An antibody Fv against a T9SS type A sorting domain

How does an antibody hold a surface where greasy side chains lie beside an arginine and exposed backbone? Nonpolar groups gain from being covered, but charges and backbone groups need partners if they lose their water. This site, on a T9SS type A sorting domain-containing protein from Psychroserpens, poses both problems.

Target sequence: MTYNGLINLLTLNSPRPIDTIEVFNMLGQRIIGVDSQNTIQNIDMSNVQSGAYIVMVSIGDQTKAIRVIKQ

Starting Fv: VH: QVQLQQSGAEVKKPGESLKISCKGSGYFFIAAFYGWVRQMPGKGLEWMGIIDGLDSETRYSPSFQGQVTISADKSISTAYMQWSSLKASDTAMYYCARAIPTLPGYSSGFSGLLIDIWGQGTMVTVSS VL: DIQMTQSPSTLSASVGDRVTITCRASQSISNYLAWYQQKPGKAPKLLIYQASTLQSGVPSRFSGSESGTEFTLTISSLQPDDFATYYCQQYYSLPQTFGQGTKLEIK

This is the structural model for those sequences.
Amino acid sequence: MTYNGLINLLTLNSPRPIDTIEVFNMLGQRIIGVDSQNTIQNIDMSNVQSGAYIVMVSIGDQTKAIRVIKQ
Amino acid sequence: QVQLQQSGAEVKKPGESLKISCKGSGYFFIAAFYGWVRQMPGKGLEWMGIIDGLDSETRYSPSFQGQVTISADKSISTAYMQWSSLKASDTAMYYCARAIPTLPGYSSGFSGLLIDIWGQGTMVTVSS
Amino acid sequence: DIQMTQSPSTLSASVGDRVTITCRASQSISNYLAWYQQKPGKAPKLLIYQASTLQSGVPSRFSGSESGTEFTLTISSLQPDDFATYYCQQYYSLPQTFGQGTKLEIK
């Protein structure tokens, strides 16, 4: 799993098709939810406030959490 | 309300073990890091080490490496610090502190971690 | 390790005075410098981060500045609530390090 969470675009790259992506703020509130069937998925972060976020990526029965800092 | 609640004051003898706790509430525990800071009576602040709330990866100040163990249990939003054998020189106030990442992009390192919230402190007294 | 040299160790001042506390880093830390206030028996409180950004809820009489590796905390008009010990801290690299502290006392 690789990712790039820079300015306005979060890009997730997985060897298997991604099922869902959820983005949570520091309060644990979900601010973005995306259904996917892609091995590379872009998430538009342009309207997301600067700060730290947790990105939950689901593939089958597995879920992985990634910390991303939006500038 | 965002806060860190530490376990209560401890009075111990040299050679005894101790584990103190720091519970975070009002925010997503795994989004942050948790540092520990010592303040000896009448002295300044000393950074001891830090743990990543997400994966429990830890780093220690060289001055404290091997002297304490920092850990976390994310299922109960709690960070810990423990000694296997206390010394009288361990008598001090111990603060836990929430550190937030400030470097843009994905956060996989320990640079740029800003302490923004402190626990109330745990006084540890070690005397024979 | 990055050393933070803070001065003065003790500062006596009166309500209404303008005071300045200085912190020097032993090497470049960019703007990753924070200032904390600590009152007796209490935990430290974040005042300023990124050298000059005021934390939410901190009175505007507090300000921070940087020039190279020298950082300053200024209180423009001292209030009774401001008598405390102040610490700078670099958070650029591990181990994070604090200055030795400045005790601000009533004159």
């Amino acid at each position: 799993m690789t990712y790039n969470g820079l300015i306005n675009l979060l890009t997730l790259n997985s060897p298997r098709p991604i099922d869902t992506i959820e983005v949570f703020n520091m309060l644990g509130q979900r601010i973005i939810g995306v259904d996917s069937q892609n091995t590379i998925q872009n998430i538009d972060m342009s309207n997301v406030q600067s700060g730290a976020y947790i990105v939950m990526v689901s593939i089958g029965d597995q879920t992985k959490a990634i910390r991303v800092i939006k500038q | 309300q965002v806060q860190l609640q530490q376990s209560g004051a401890e009075v111990k003898k040299p050679g005894e073990s101790l584990k103190i706790s720091c519970k975070g509430s009002g925010y997503f525990f795994i989004a942050a890091f948790y540092g520990w800071v010592r303040q000896m009576p009448g002295k300044g602040l000393e950074w001891m080490g830090i743990i990543d709330g997400l994966d429990s990866e830890t780093r220690y100040s060289p001055s404290f490496q091997g002297q304490v163990t920092i850990s976390a249990d994310k299922s109960i939003s709690t960070a810990y610090m423990q000694w296997s054998s206390l010394k009288a020189s361990d008598t001090a106030m111990y603060y836990c502190a929430r550190a937030i990442p400030t470097l843009p992009g994905y956060s996989s390192g320990f640079s740029g971690l800003l302490i923004d919230i402190w626990g109330q402190g745990t006084m540890v007294t070690v005397s024979s | 390790d990055i050393q933070m040299t803070q001065s003065p160790s003790t500062l006596s001042a009166s309500v209404g005075d303008r005071v300045t506390i200085t912190c020097r880093a032993s090497q470049s830390i960019s703007n990753y410098l924070a200032w904390y206030q600590q009152k007796p028996g209490k935990a430290p409180k974040l005042l300023i981060y990124q050298a000059s950004t005021l934390q939410s809820g901190v009175p505007s009489r507090f300000s921070g500045s940087e020039s190279g590796t020298e950082f300053t905390l200024t209180i423009s008009s001292l209030q009774p609530d401001d008598f405390a010990t102040y610490y700078c801290q670099q958070y650029y690299s591990l181990p994070q390090t604090f200055g030795q502290g400045t005790k601000l006392e009533i004159k």

HC and LC denote the heavy and light chains, numbered sequentially rather than by an antibody scheme. Every structure and outcome here is a computed prediction, with no laboratory measurement behind it.

At the start, the contacts come from HC loops, with none from LC. CDR-H1 covers target Phe24, Met26 and Ile54, CDR-H2 and CDR-H1 converge on target Arg67, and CDR-H3 reaches target Ile69 and Gln71. This design is the current lead until a variant surpasses it.

1. What happens with asparagine in place of HC Ala31, glutamate in place of HC Ala32 and tyrosine in place of HC Leu54? Predicted binding is far weaker. HC Ala31 rests against target Met26 and Ile54, and HC Leu54 against target Ala65, Ile66 and Arg67. Polar or bulkier groups may fit poorly there, but the variant cannot be placed reliably, so its contacts are unknown.

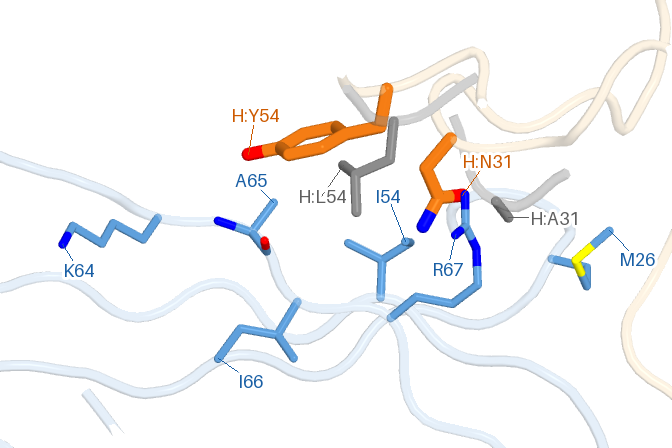
HC Ala31 to asparagine and Leu54 to tyrosine, overlaid on the earlier pose near target Met26, Ile54 and Arg67, with old side chains gray, new ones orange and target residues blue. The close-ups each come from a single predicted structure, whose polar contacts are dashed; the discussion ignores those that don't recur across predictions.

2. How about valine in place of both HC Ala32 and HC Gly105, with serine in place of HC Pro104? These changes are expected to hurt. HC Val32 meets target Met26 and HC Val105 meets target Gln71, but HC Ser104 only grazes Gln71, and the backbone hydrogen bond from HC 105 to target Ile69 disappears. Replacing proline and glycine together may reshape CDR-H3.

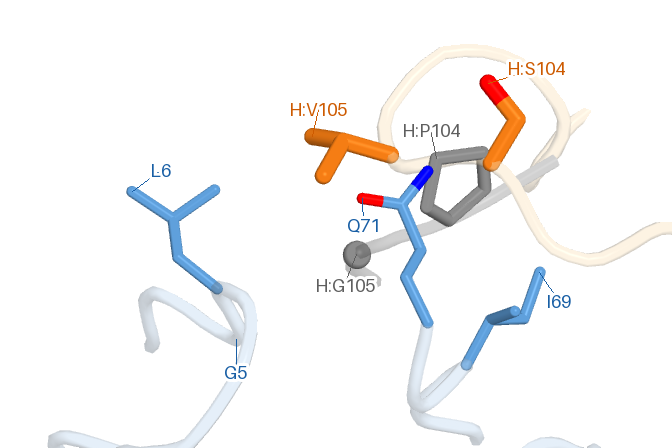
HC Gly105 to valine and Pro104 to serine, near target Ile69 and Gln71.

3. Does aspartate in place of HC Ser111 matter? It is predicted to be tolerated, with no clear gain, so the current lead stays. Neither side chain steadily touches the target. Elsewhere in CDR-H3, HC Gly105 loses its bond to target Ile69 and HC Tyr106 leaves target Tyr3, suggesting that these contacts are dispensable.

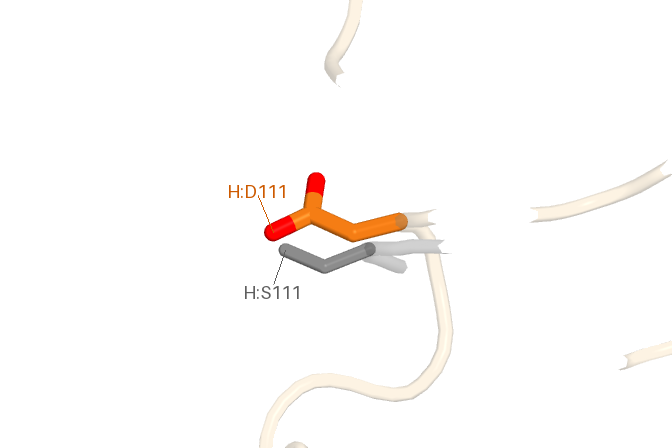
HC Ser111 to aspartate, with no target residue near enough to draw.

4. What does methionine in place of HC Phe28 do? Predicted binding is stronger, and this variant becomes the current lead. Like the ring it replaces, methionine lies against target Phe24, Met26, Gly28 and Ile54, and the backbone hydrogen bond to Met26 survives. HC Tyr27 and HC Ile100 now also reach target Met26. A flexible nonpolar chain may let its neighbors settle closer.

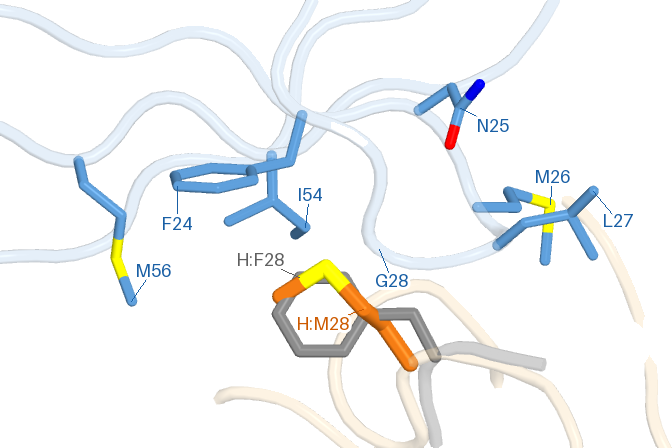
HC Phe28 to methionine, beside target Phe24, Met26, Gly28 and Ile54.

5. What follows from threonine in place of both HC Tyr27 and HC Pro104, with phenylalanine in place of HC Leu103? This is expected to be a much weaker binder. HC Thr27 trades ring contact with target Met26 for a hydrogen bond to its backbone, and HC Ile100 leaves Met26 too. HC Thr104 loses target Gln71, while HC Phe103 remains marginal. The new bond apparently cannot repay the lost nonpolar contact.

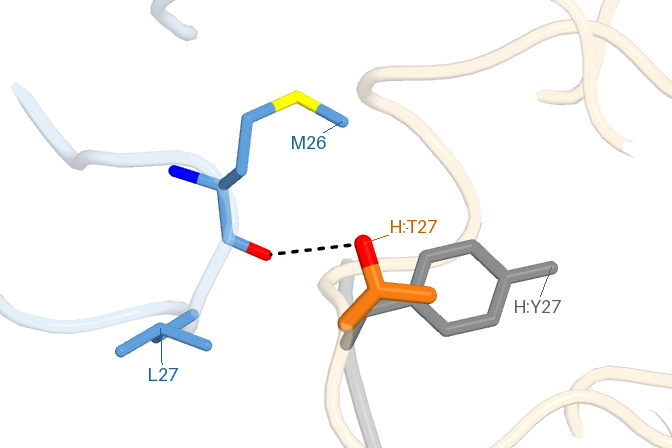
HC Tyr27 to threonine, beside target Met26 and Leu27.

6. What about alanine in place of HC Ile30 and arginine in place of HC Leu103? The pair is computed to be unfavorable. HC Ala30 keeps the backbone hydrogen bond to target Arg67 but cannot reach target Ile54. HC 103 only brushes target Ile69 either way, so uncovering Ile54 is the likelier cause, though the changes are not separated.

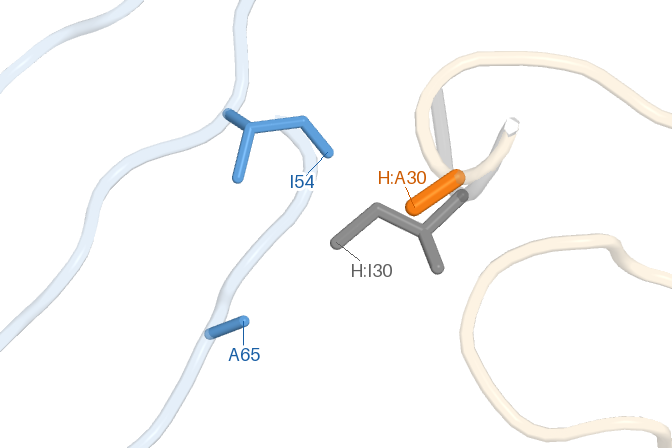
HC Ile30 to alanine, near target Ile54 and Ala65.

7. And if those two changes come with aspartate in place of HC Ser111? Predicted binding is again weaker than the current lead's. The aspartate finds no partner, and HC Ala30 still falls short of target Ile54. HC Tyr106 gains target Ile66, but HC Met28 and HC Ile100 lose their nonpolar contact with target Met26.

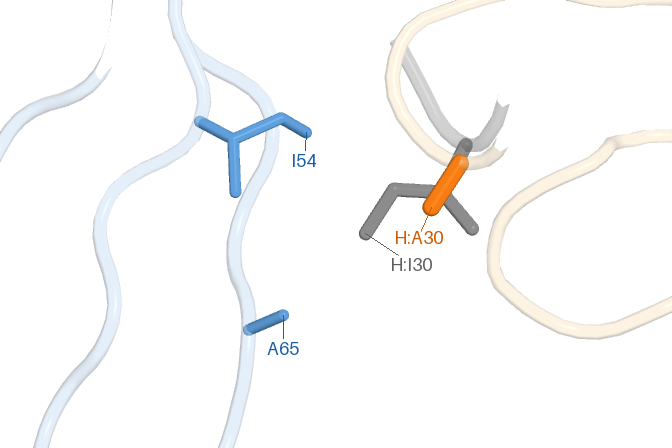
HC Ile30 to alanine in this variant, with target Ile54 and Ala65.

8. How does CDR-H1 respond to asparagine in place of HC Met28, leucine in place of HC Ile30 and glycine in place of HC Ala32? The combination is predicted to be severely damaging. HC Leu30 preserves the isoleucine's contacts, and HC Gly32 adds a backbone hydrogen bond to target Arg67. HC Asn28, however, keeps target Met26 while giving up Phe24, Gly28 and Ile54. A short polar amide is probably a poor cover for that greasy patch.

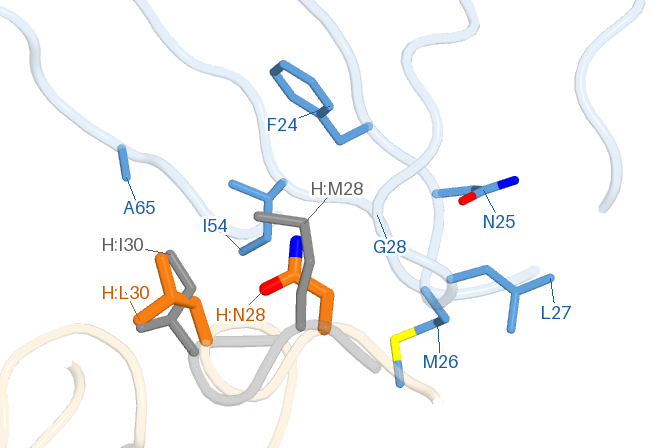
HC Met28 to asparagine and Ile30 to leucine, near target Phe24, Met26 and Ile54.

9. What comes of glycine in place of HC Ala31 and tyrosine in place of HC Leu54? The variant is expected to be a weaker binder. Without a side chain, HC 31 loses target Met26 and Ile54, and HC Ile30 shifts from target Ile54 to Met56. HC Tyr54 hydrogen-bonds to the backbone of target Thr63 and meets Lys64, but abandons Ile66 and Arg67. Both changes seem to draw contact away from the site's center.

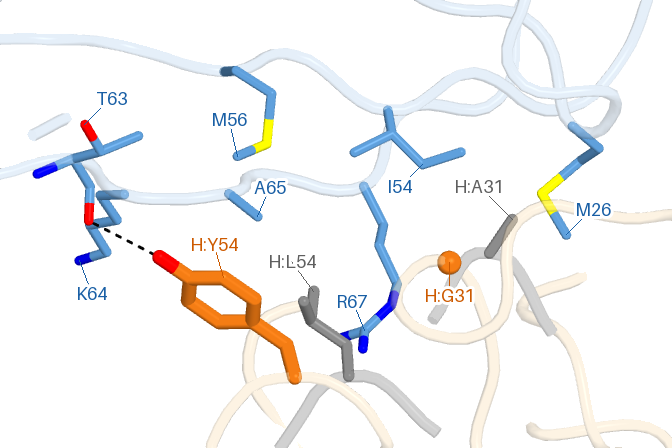
HC Leu54 to tyrosine and Ala31 to glycine, near target Met26, Ile54, Thr63 and Arg67.

10. What of methionine in place of HC Ala31 and tyrosine in place of HC Asp52? These are computed to be strongly unfavorable, and no dependable bound structure emerges. Tyrosine cannot reproduce the salt bridge from HC Asp52 to target Arg67, and methionine may be too long for the alanine's space. Either could be responsible.

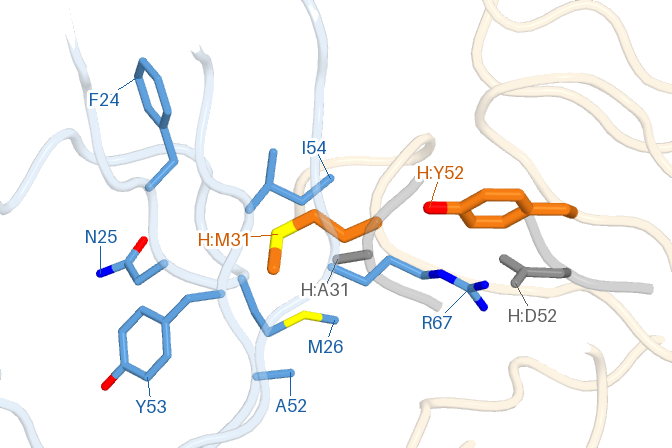
HC Ala31 to methionine and Asp52 to tyrosine, with target Met26, Ile54 and Arg67.

11. What does lysine in place of HC Gly53 do alone? It is expected to hurt badly. The glycine just skims target Arg67, next to the salt bridge. Lysine might repel that arginine or distort a CDR-H2 turn that needs glycine, but the bound arrangement is too uncertain to tell.

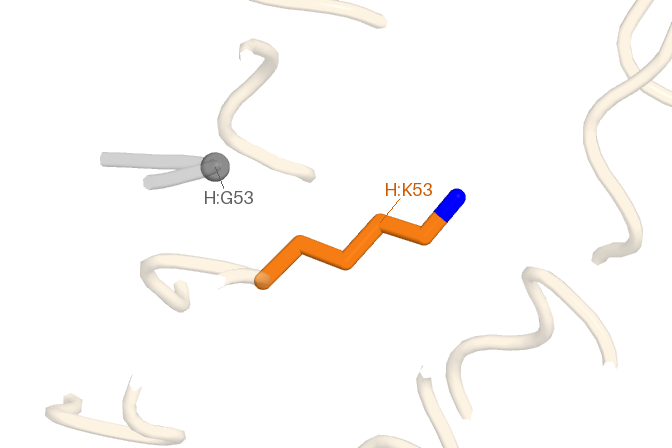
HC Gly53 to lysine, with no target residue in drawing range.

12. How does CDR-H3 take serine in place of HC Pro101, with tyrosine in place of both HC Leu103 and HC Pro104? Predicted binding weakens. HC Ser101 still meets target Ile69, but neither tyrosine makes lasting contact, and the hold of HC 104 on target Gln71 is gone. Removing both prolines may also loosen the loop.

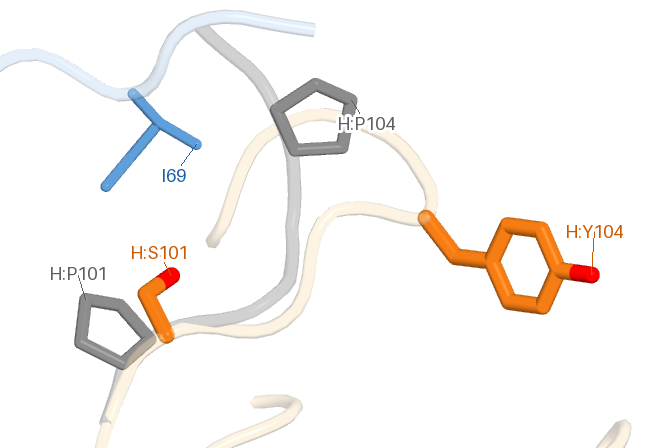
HC Pro104 to tyrosine and Pro101 to serine near target Ile69, with the old binder overlaid on the new pose.

13. What results from threonine in place of HC Leu54, leucine in place of HC Arg98 and arginine in place of HC Gly105? The set is predicted to be highly damaging, and its position on the target is unresolved. Threonine offers less nonpolar surface to target Ala65, Ile66 and Arg67. HC Arg98, which only grazes target Met26, may support CDR-H3 from its base, and HC Gly105 may permit a bend. No single culprit can be identified.

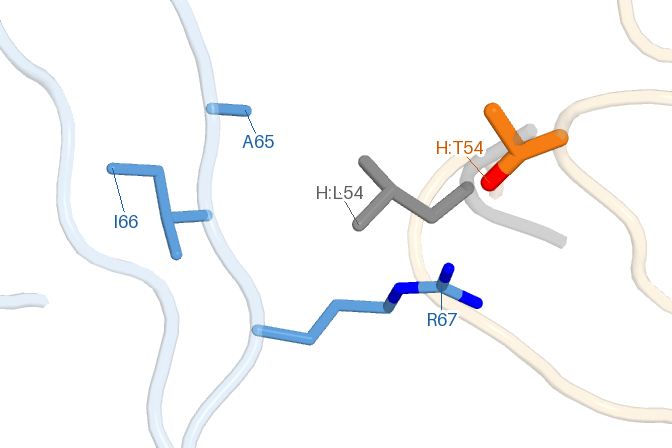
HC Leu54 to threonine, beside target Ala65, Ile66 and Arg67.

14. What happens with valine in place of HC Ala31, aspartate in place of HC Glu57 and serine in place of HC Tyr106? Together they are predicted to be advantageous, and all three enter the current lead. HC Val31 keeps target Met26, Ile54 and the backbone bond to Arg67, and adds Ala52. HC Asp57 and HC Ser106 make no steady contact, HC Tyr27 and HC Met28 ease off target Met26, and HC Gly105 loses its hydrogen bond. A snugger fit by valine is plausible, though never tested alone.

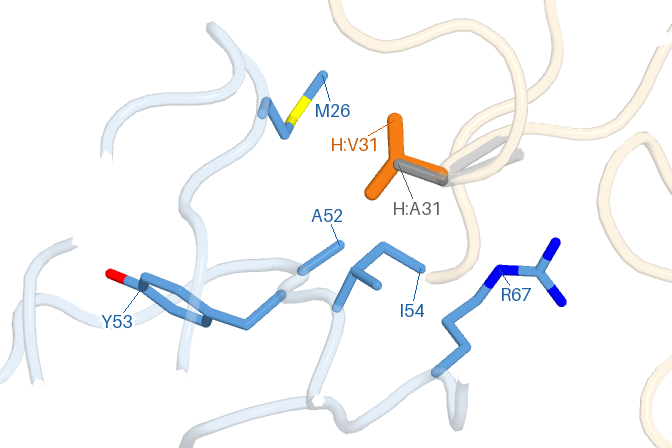
HC Ala31 to valine, among target Met26, Ala52, Tyr53, Ile54 and Arg67.

15. How about leucine in place of HC Gly26 and glutamate in place of HC Pro104? The pair is computed to be unfavorable. HC 26 stays at the fringe of target Leu27, while HC Glu104 keeps target Gln71, hydrogen-bonds to its backbone and reaches target Ile7. These added contacts do not explain the result; the backbone preferences of glycine and proline might.

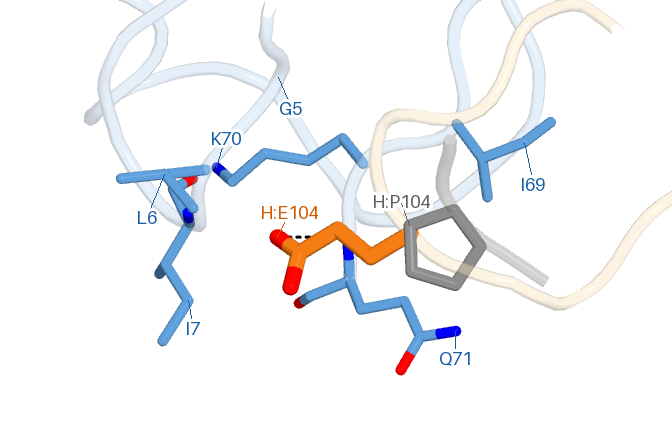
HC Pro104 to glutamate, near target Ile7, Ile69 and Gln71.

16. Does isoleucine in place of HC Leu103 make a difference? Predicted binding is essentially unchanged, and leucine stays. Both isomers merely brush target Ile69, so moving the branch point probably alters little.

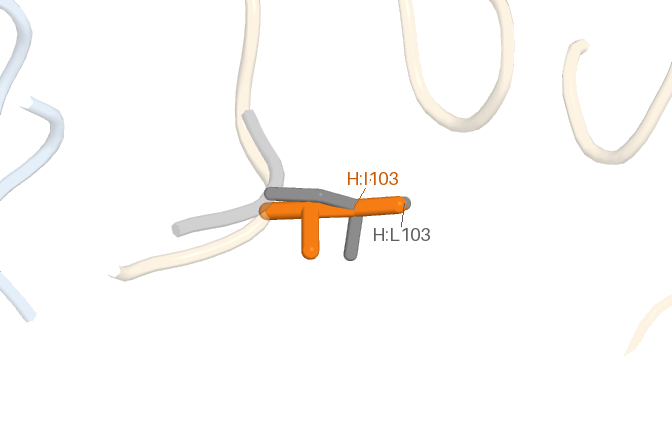
HC Leu103 to isoleucine, with no target residue close enough to show.

17. What follows from tryptophan in place of HC Tyr27 and arginine in place of HC Phe110? They are expected to help, and both join the current lead. HC Trp27 sits against target Met26, which the tyrosine now only skims. HC Arg110 brings a positive charge near target Arg67, where phenylalanine had no steady contact. Since like charges repel, the broader ring is the more plausible benefit, although neither change is isolated.

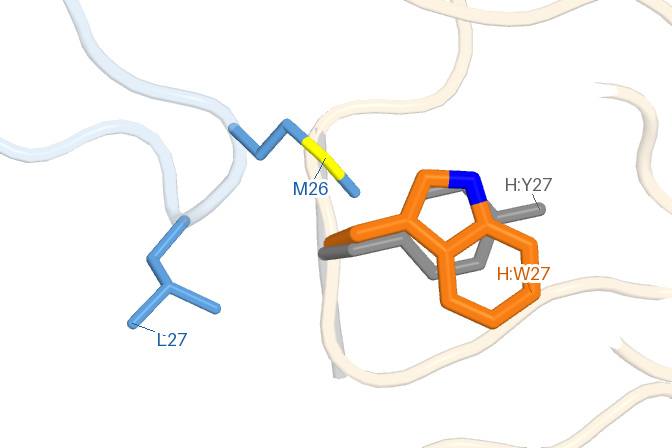
HC Tyr27 to tryptophan, beside target Met26 and Leu27.

That variant is the best overall, with far stronger predicted binding than the start and a confidently modelled interface. It carries HC Trp27, Met28, Val31, Asp57, Ser106 and Arg110, with LC unchanged.

Final Fv: VH: QVQLQQSGAEVKKPGESLKISCKGSGWMFIVAFYGWVRQMPGKGLEWMGIIDGLDSDTRYSPSFQGQVTISADKSISTAYMQWSSLKASDTAMYYCARAIPTLPGSSSGRSGLLIDIWGQGTMVTVSS VL: DIQMTQSPSTLSASVGDRVTITCRASQSISNYLAWYQQKPGKAPKLLIYQASTLQSGVPSRFSGSESGTEFTLTISSLQPDDFATYYCQQYYSLPQTFGQGTKLEIK

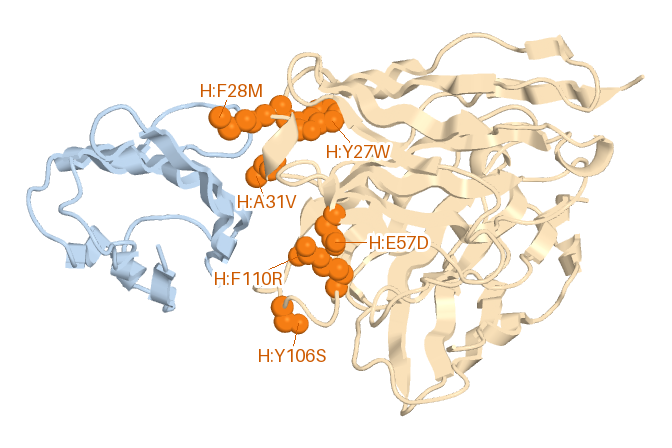
The final complex, with the target pale blue, the binder pale orange and side chains that differ from the start as orange spheres.

What, then, does this target want? The predictions favor nonpolar cover over target Phe24, Met26, Ala52 and Ile54: a broad aromatic at HC 27, flexible methionine at HC 28, isoleucine at HC 30 and compact valine at HC 31, supported by HC Ile100. Of these, only the methionine's benefit is shown alone. Around target Arg67, they favor keeping the HC Asp52 salt bridge, the backbone hydrogen bonds from HC 30 and 31, and HC Phe33 and Leu54 alongside. Toward target Ile69 and Gln71, they favor retaining HC Pro101 and Pro104.

The predictions argue against lysine at HC 53 and, from combined changes only, against short polar groups at HC 27 or 28, shrinking HC 30, and a polar, long or absent side chain at HC 31. They give no support to trading nonpolar contact for an extra hydrogen bond.